# Antibody Fv design against a Haloferacales alpha-L-glutamate ligase-related ATP-grasp protein

Target sequence: MRHGFTSRAGALFGVEPGEWDRYLSEYLVSEFVRQADYADRLFPDAVNTLRVVTLNDDADGPFVAGAVHRVGTAASAPVDNWSRGGLSVEIAGDGTLSDGARWSSAGELRWFDAHPDTGDPLAGVEMPGWPAVRERILWMAAALPSLPHIGWDVVLTDEGDGENDPGFVVIERNSHPGVETLQVHRPLLDDPRVRRFYERHGHA

Starting heavy (HC) and light (LC) chains, each numbered sequentially: VH: EVQLVESGGGLVQPGGSLRLSCAASGFTLSDYWMHWVRQAPGKGLEWVAKITLDNDKTYYADSVKGRFTISADTSKNTAYLQMNSLRAEDTAVYYCSRGLSPRYSRALGYWGQGTLVTVSS VL: DIQMTQSPSSLSASVGDRVTITCRASQDINNLLAWYQQKPGKAPKLLIYSAKKLQSGVPSRFSGSRSGTDFTLTISSLQPEDFATYYCQQGYSASSFTFGQGTKVEIK

Here is the predicted structure of the unmutated complex.
Amino acid sequence: MRHGFTSRAGALFGVEPGEWDRYLSEYLVSEFVRQADYADRLFPDAVNTLRVVTLNDDADGPFVAGAVHRVGTAASAPVDNWSRGGLSVEIAGDGTLSDGARWSSAGELRWFDAHPDTGDPLAGVEMPGWPAVRERILWMAAALPSLPHIGWDVVLTDEGDGENDPGFVVIERNSHPGVETLQVHRPLLDDPRVRRFYERHGHA
Amino acid sequence: EVQLVESGGGLVQPGGSLRLSCAASGFTLSDYWMHWVRQAPGKGLEWVAKITLDNDKTYYADSVKGRFTISADTSKNTAYLQMNSLRAEDTAVYYCSRGLSPRYSRALGYWGQGTLVTVSS
Amino acid sequence: DIQMTQSPSSLSASVGDRVTITCRASQDINNLLAWYQQKPGKAPKLLIYSAKKLQSGVPSRFSGSRSGTDFTLTISSLQPEDFATYYCQQGYSASSFTFGQGTKVEIK
Repeated sequence: MRHGFTSRAGALFGVEPGEWDRYLSEYLVSEFVRQADYADRLFPDAVNTLRVVTLNDDADGPFVAGAVHRVGTAASAPVDNWSRGGLSVEIAGDGTLSDGARWSSAGELRWFDAHPDTGDPLAGVEMPGWPAVRERILWMAAALPSLPHIGWDVVLTDEGDGENDPGFVVIERNSHPGVETLQVHRPLLDDPRVRRFYERHGHA
Repeated sequence: EVQLVESGGGLVQPGGSLRLSCAASGFTLSDYWMHWVRQAPGKGLEWVAKITLDNDKTYYADSVKGRFTISADTSKNTAYLQMNSLRAEDTAVYYCSRGLSPRYSRALGYWGQGTLVTVSS
Repeated sequence: DIQMTQSPSSLSASVGDRVTITCRASQDINNLLAWYQQKPGKAPKLLIYSAKKLQSGVPSRFSGSRSGTDFTLTISSLQPEDFATYYCQQGYSASSFTFGQGTKVEIK
């Protein structure tokens, strides 16, 4: 069915250490996980992942601080990485997608209401299954109280129609995720819940 | 408050030209998508053109492509529709409209009062 | 172009009636559908966006729903000010936004 995998492997034969996560993640996800048709329509030549950041406030429990859909482009293929020319698309709290941000070759941010290569709309699109994904990720965050700050990397799948099949797989969890792809859309501290979390847990 | 005021409509002969203006207030034009929509007398709504100022892309309905040009002057907070080679079927009330949200919607949230264009010999 | 087939083209109803208007897209448009109300001599007014979301200031008797490529506008209890023409509109295509032909709601 589905199989998630964290790629922290050592040196790969013939691949520089700085490229390991890219090559290993792309290979392993391709071998074990088929992304949902929705994600494949956005861009078929990369696995298009979600980055979801959860914070767990002891008083109020876990919440989603921000979420983005990373979407590959012709420039970034076969990966979706923003640093390689992929798009960062914000997922609003109700699952609505924003326009996509990309670095230009001139070092400026460019914004796209539709995918620059496929033409599929981005801005305003309802991401399929977001409430179920959000609910399940928050459930998992609540089960990990020693990790109050988690960056989840997720691939949507088409297989989730049962209680034991959530329609996505987690491919990585990070305790100190980079937040640049989220903050291009809005500063995280604009959310009062995020401010309260950092006031209570210090300077994480 | 958001306001859109169209002007520049009038009577013009077939083959003529006309330029419509949409003066915007209560928001910064470059932060939004701007549209023109028309309605022939007694008929339904027809989308005409869109400009996305963030990446300078323009889009047109097939019925006006090559004849109409949407543009904007951000220093005047004003959008324009240049209409050339006008035909009788271009007779309509022309509305300008602003997108509802700067980033999250493709709906037409705010509308001007419209300006009438009549193409008749 | 994406065709938007709206039905009925007109209907007659009484104050208090439940009114349903449908719009069918010729292809998948995700949730990128809006509903507008237009009264004679006035500009259109946005009611519903993203298929189901109520625009600010619109009464809660208006609602939208989606089933695949079929979209529905419902007025749960028609009021005198609701006699107007209603349009659906797809915003899926970057190069063509298409309206349905309209539904005129008249007093019976």

All structures and outcomes here are computed predictions, untested by experiment.

## Step 1: HC P102K/Y104F

In CDR-H3, HC P102 has no stable contact, while HC Y104 hydrogen-bonds to target E90 and R186 and rests on A92, T96, L97 and S98. Judged against the starting design, the pair confers greatly diminished predicted binding. No reliable pose emerges, so contacts cannot explain why.

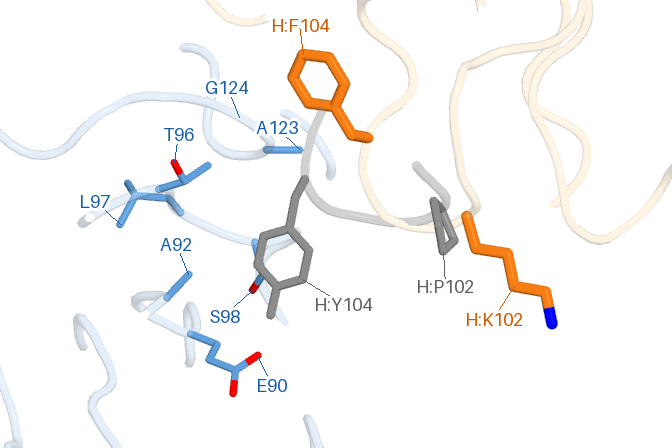
HC P102K/Y104F near target E90, A92 and T96–S98, with old side chains gray, new ones orange and target residues blue. Throughout, dashed lines are the polar contacts of just the one model drawn; the text follows the consensus of the predictions, so the two can differ.

## Step 2: HC Y104F, LC G91S

HC Y104F removes the hydroxyl that bonds to target E90 and R186, and LC G91 in CDR-L3 has no regular partner. This variant is predicted to be a stronger binder than the start and becomes the working design.

HC F104 lies against target E90, A92 and T96–S98, and the HC D54 backbone gains a hydrogen bond to target R110. LC S91 makes no lasting contact. Ring packing seems to matter more than the hydroxyl, though neither change can be credited alone.

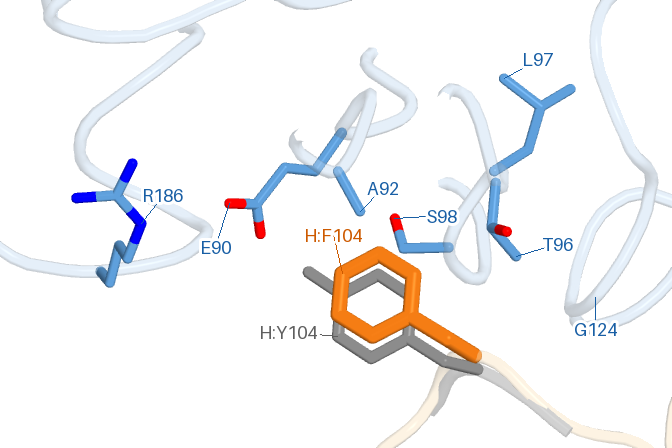
HC Y104F with target E90, A92, T96–S98 and R186.

## Step 3: HC L29I/K57E

Neither HC L29 (CDR-H1) nor HC K57 (CDR-H2) consistently touches the target. With these changes, modelled binding appears essentially unaffected, and the working design stays.

HC I29 remains out of contact, HC E57 puts negative charge near target D113, and the HC D54 bond to target R110 disappears. These peripheral differences apparently cost little.

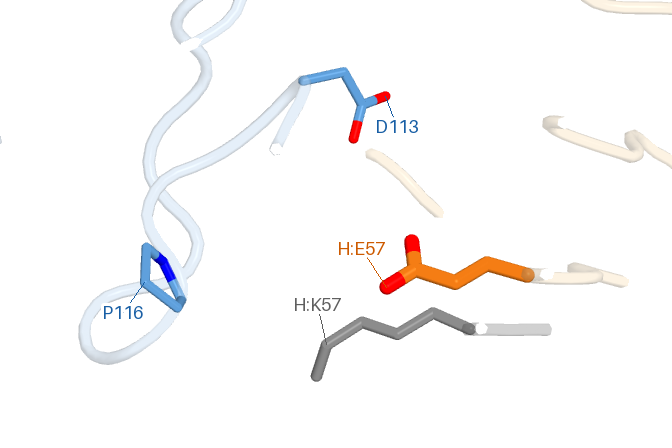
HC K57E with target D113 and P116.

## Step 4: HC F104T, LC A94S

HC F104 covers the target patch from E90 to S98, and LC A94 grazes target A114 and G119. Incorporating both changes is expected to reduce affinity, so they are dropped.

HC T104 reaches only target S98, and LC S94 brushes A114. HC R103 gains packing on target W111 but loses its salt bridge to E90. Threonine is probably too small to replace the ring.

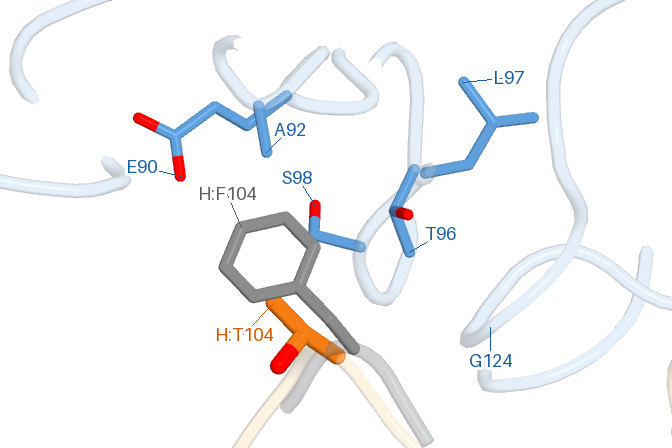
HC F104T with target E90, A92 and T96–S98.

## Step 5: HC R103L/R106K

HC R103 forms salt bridges with target E90 and D99 and contacts S98 and H185. HC R106 bonds to the side chain and backbone of target D113 and leans on P121 and A123. The binder bearing both changes is predicted to engage far less tightly than the working design and is discarded.

Its placement is uncertain. Leucine cannot pair with acids, and lysine offers fewer hydrogen-bonding options than arginine, so either could contribute.

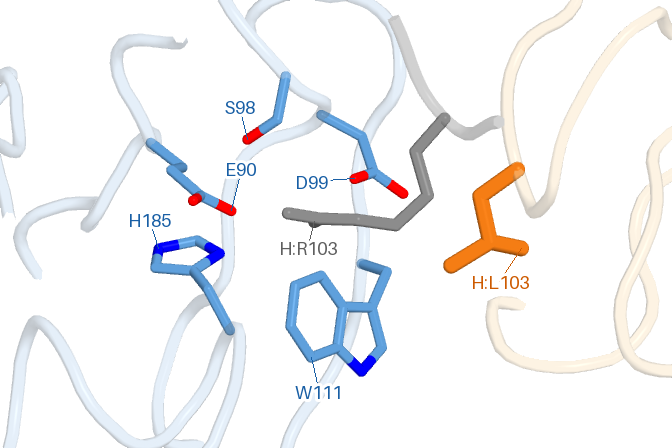
HC R103L laid onto the earlier design's pose, with target E90, S98, D99, W111 and H185.

## Step 6: HC K50L/N55V

In CDR-H2, HC K50 makes a salt bridge with target D113, while HC N55 hydrogen-bonds to R110 and the W111 backbone and touches F112. Against the working design, the pair confers sharply diminished predicted binding and is not kept.

Neither new residue holds a contact, and HC D54 leaves target W111, although HC R103 now touches it. Hydrophobic side chains likely cannot satisfy this edge's charges and exposed backbone.

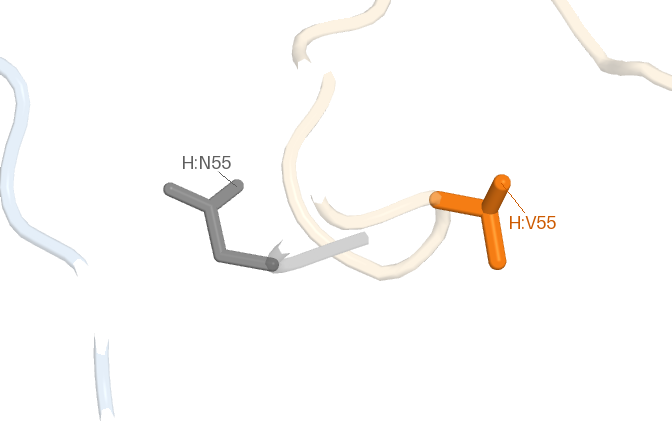
HC N55V, with the old binder laid onto the new pose and no target residue close enough to draw.

## Step 7: HC R103N, LC Y92G

HC R103 pairs with target E90 and D99, and LC Y92 rests on target P121. This variant of the working design is a much weaker binder in the prediction and is set aside.

No dependable pose is found. Losing either the positive charge or the ring against proline could be responsible.

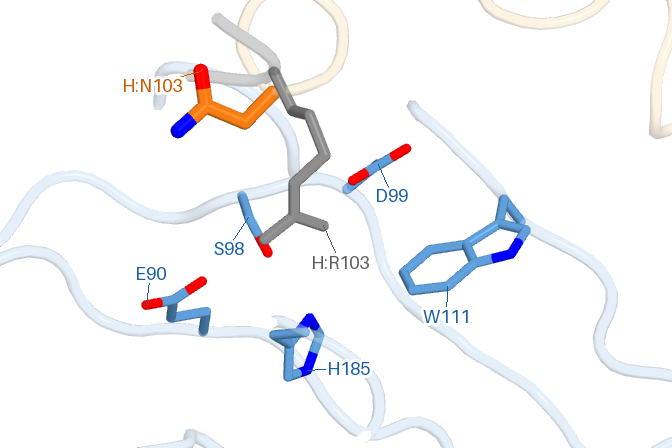
HC R103N laid onto the earlier design's pose, with target E90, S98, D99, W111 and H185.

## Step 8: HC F104L/S105H

HC F104 sits on target E90, A92 and T96–S98, while HC S105 skims G124. In their place, leucine and histidine leave computed binding greatly diminished, and the working design stands.

The complex cannot be placed with confidence. Leucine may fit the patch less well than a flat ring, or histidine may crowd its neighbors.

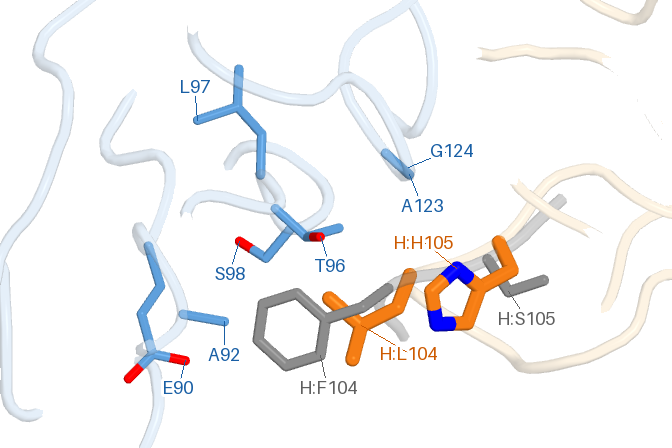
HC F104L/S105H with target E90, A92, T96–S98, A123 and G124.

## Step 9: HC T52V/F104H

HC T52 lightly touches target D113, and HC F104 spans the patch from E90 to S98. Incorporating these changes is predicted to reduce affinity, and neither is retained.

HC V52 still grazes target D113. HC H104 keeps T96–S98 but loses E90 and A92, suggesting that a smaller, more polar ring covers too little.

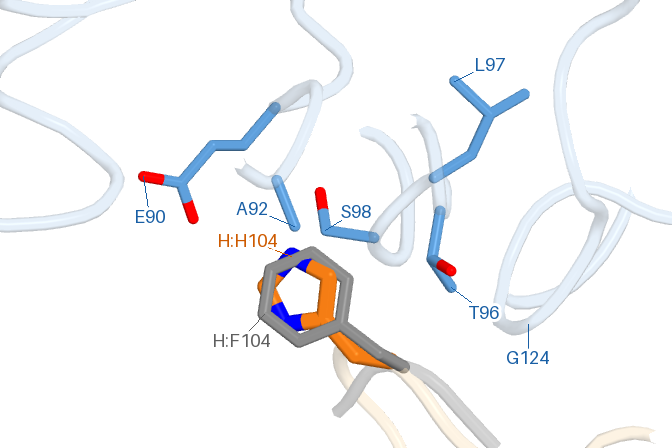
HC F104H with target E90, A92 and T96–S98.

## Step 10: HC T52D/P102K

HC T52 sits at the fringe of target D113, and HC P102 has no settled contact. The binder bearing both changes is predicted to engage more tightly than the working design and replaces it.

HC D52 has no steady partner, and HC K102 just reaches target D99 and A123. HC D54 loses target R110 and W111, and HC R106 loses P121, so the contacts do not explain the gain. HC P102K/Y104F fared badly in step 1 but now appears alongside HC D52 and LC S91, so its effect seems to depend on context.

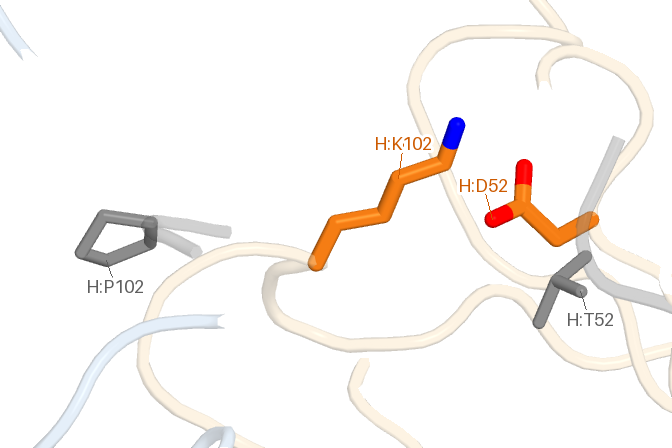
HC T52D/P102K, with the old binder laid onto the new pose and no target residue close enough to draw.

## Step 11: HC W33F, LC L32Y

HC W33 (CDR-H1) lies against target D113, and LC L32 (CDR-L1) against P121, G124 and V125. Judged against the new working design, the pair confers much poorer predicted binding and is dropped.

HC F33 keeps its contact, and LC Y32 adds hydrogen bonds to the target backbone at A123 and V125. However, HC F104 loses target E90, HC R106 loses A123, and LC N31 loses the E126 backbone. The bulkier tyrosine may displace its neighbors, though the smaller ring at HC 33 could also matter.

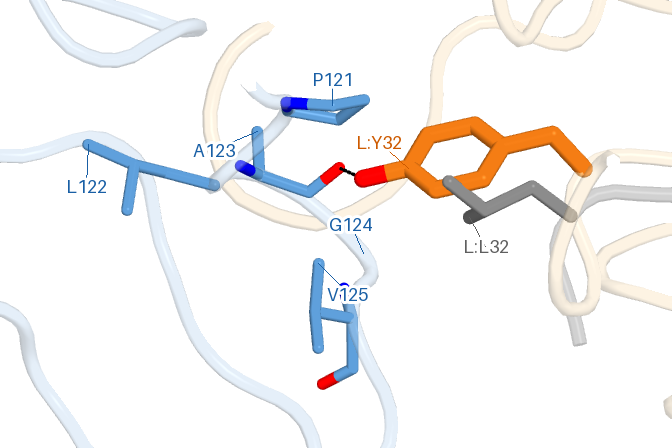
LC L32Y with target P121–V125.

## Step 12: HC S105Y/R106K

HC S105 brushes target G124, while HC R106 bonds to D113 and touches A123. The variant is modelled as a weaker binder than the working design and is not adopted.

HC Y105 hydrogen-bonds to target D94 and packs against T96, but HC K106 keeps only A123. LC N30 and LC K53 also lose hydrogen bonds to target E126 and T96, respectively. These losses, including the D113 salt bridge, plausibly outweigh the gains.

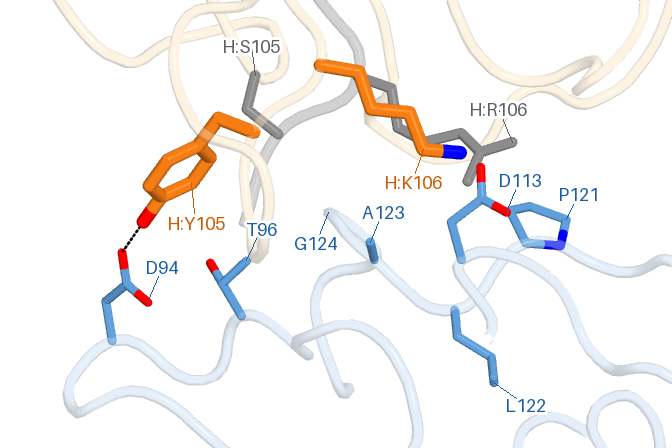
HC S105Y/R106K with target D94, T96, D113 and P121–G124.

## Step 13: HC R103L/F104L

HC R103 engages target E90, D99 and H185, and HC F104 covers the adjoining patch. With leucine at both positions, predicted binding appears severely diminished, and the working design is unchanged.

No trustworthy pose results, perhaps because the loop gives up both charge pairing and ring packing.

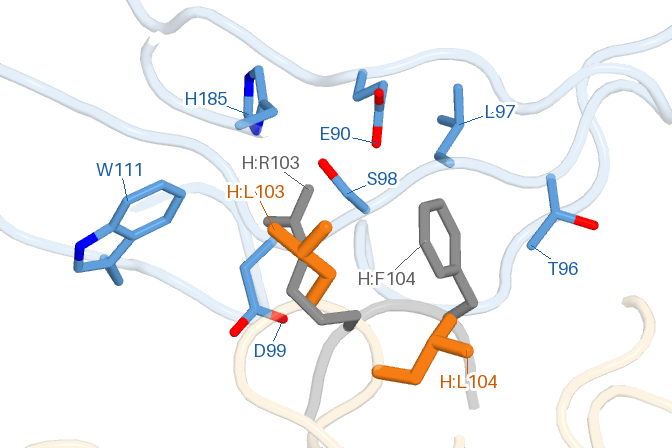
HC R103L/F104L with target E90, T96–D99, W111 and H185.

## Step 14: HC R103G, LC Y92F

HC R103 bridges target E90 and D99, and LC Y92 contacts target P121. Incorporating these changes is expected to reduce affinity greatly, so both are discarded.

The binder shifts. LC F92 stays on target P121, but HC G103 keeps only a backbone bond to D99. HC F104 leaves target E90, A92 and T96, while HC W33 and D54 gain contact with W111. The arginine probably helps seat the neighboring ring.

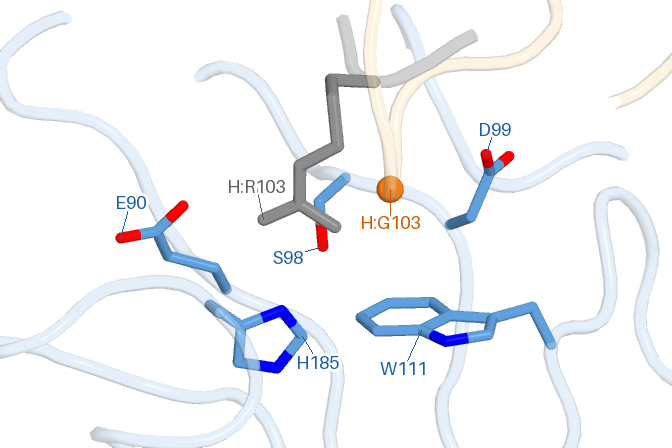
HC R103G with target E90, S98, D99, W111 and H185.

## Step 15: HC N55E/R103N

HC N55 touches target W111 and bonds through its backbone to R110, while HC R103 pairs with E90 and D99. This binder is predicted to engage far less tightly than the working design and is not kept.

HC E55 gains a salt bridge to target R110, and HC N103 hydrogen-bonds to E90 and H185. Yet the salt bridges from HC 103 vanish, and HC F104 again leaves target E90, A92 and T96. Short, neutral asparagine seems a poor substitute for arginine here.

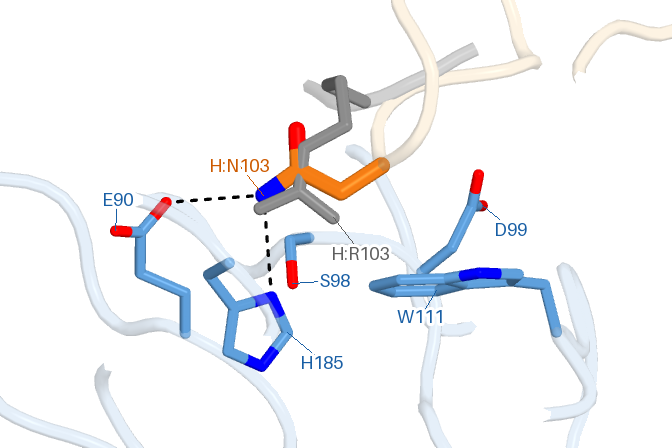
HC R103N with target E90, S98, D99, W111 and H185.

## Final design

The best design comes from step 10 and carries HC T52D/P102K/Y104F and LC G91S. Its interface is confidently modelled, and its predicted binding is far better than the start's.

Final sequences: VH: EVQLVESGGGLVQPGGSLRLSCAASGFTLSDYWMHWVRQAPGKGLEWVAKIDLDNDKTYYADSVKGRFTISADTSKNTAYLQMNSLRAEDTAVYYCSRGLSKRFSRALGYWGQGTLVTVSS VL: DIQMTQSPSSLSASVGDRVTITCRASQDINNLLAWYQQKPGKAPKLLIYSAKKLQSGVPSRFSGSRSGTDFTLTISSLQPEDFATYYCQQSYSASSFTFGQGTKVEIK

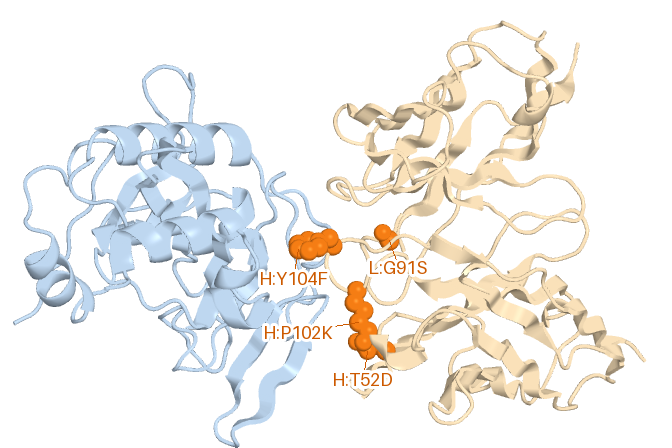
The final complex, with the target pale blue, the binder pale orange and side chains that differ from the start as orange spheres.

## What the target wants

The predictions favor a CDR-H3 with arginine at HC 103 for target E90 and D99, phenylalanine at HC 104 for the patch around A92 and T96–S98, and arginine at HC 106 for D113. HC K50 and W33 also meet target D113, and polar HC N55 meets R110 and W111.

On the light chain, the favored design sets L32 and Y92 against target P121, N30 and N31 along the backbone around E126, and positively charged K53 beside D94.

Changes were tested in pairs, so individual effects remain inferred. The predictions argue against removing the charge at HC 103, shrinking or removing the ring at HC 104, making HC 50 and 55 hydrophobic, and gaining local contacts at the expense of established ones.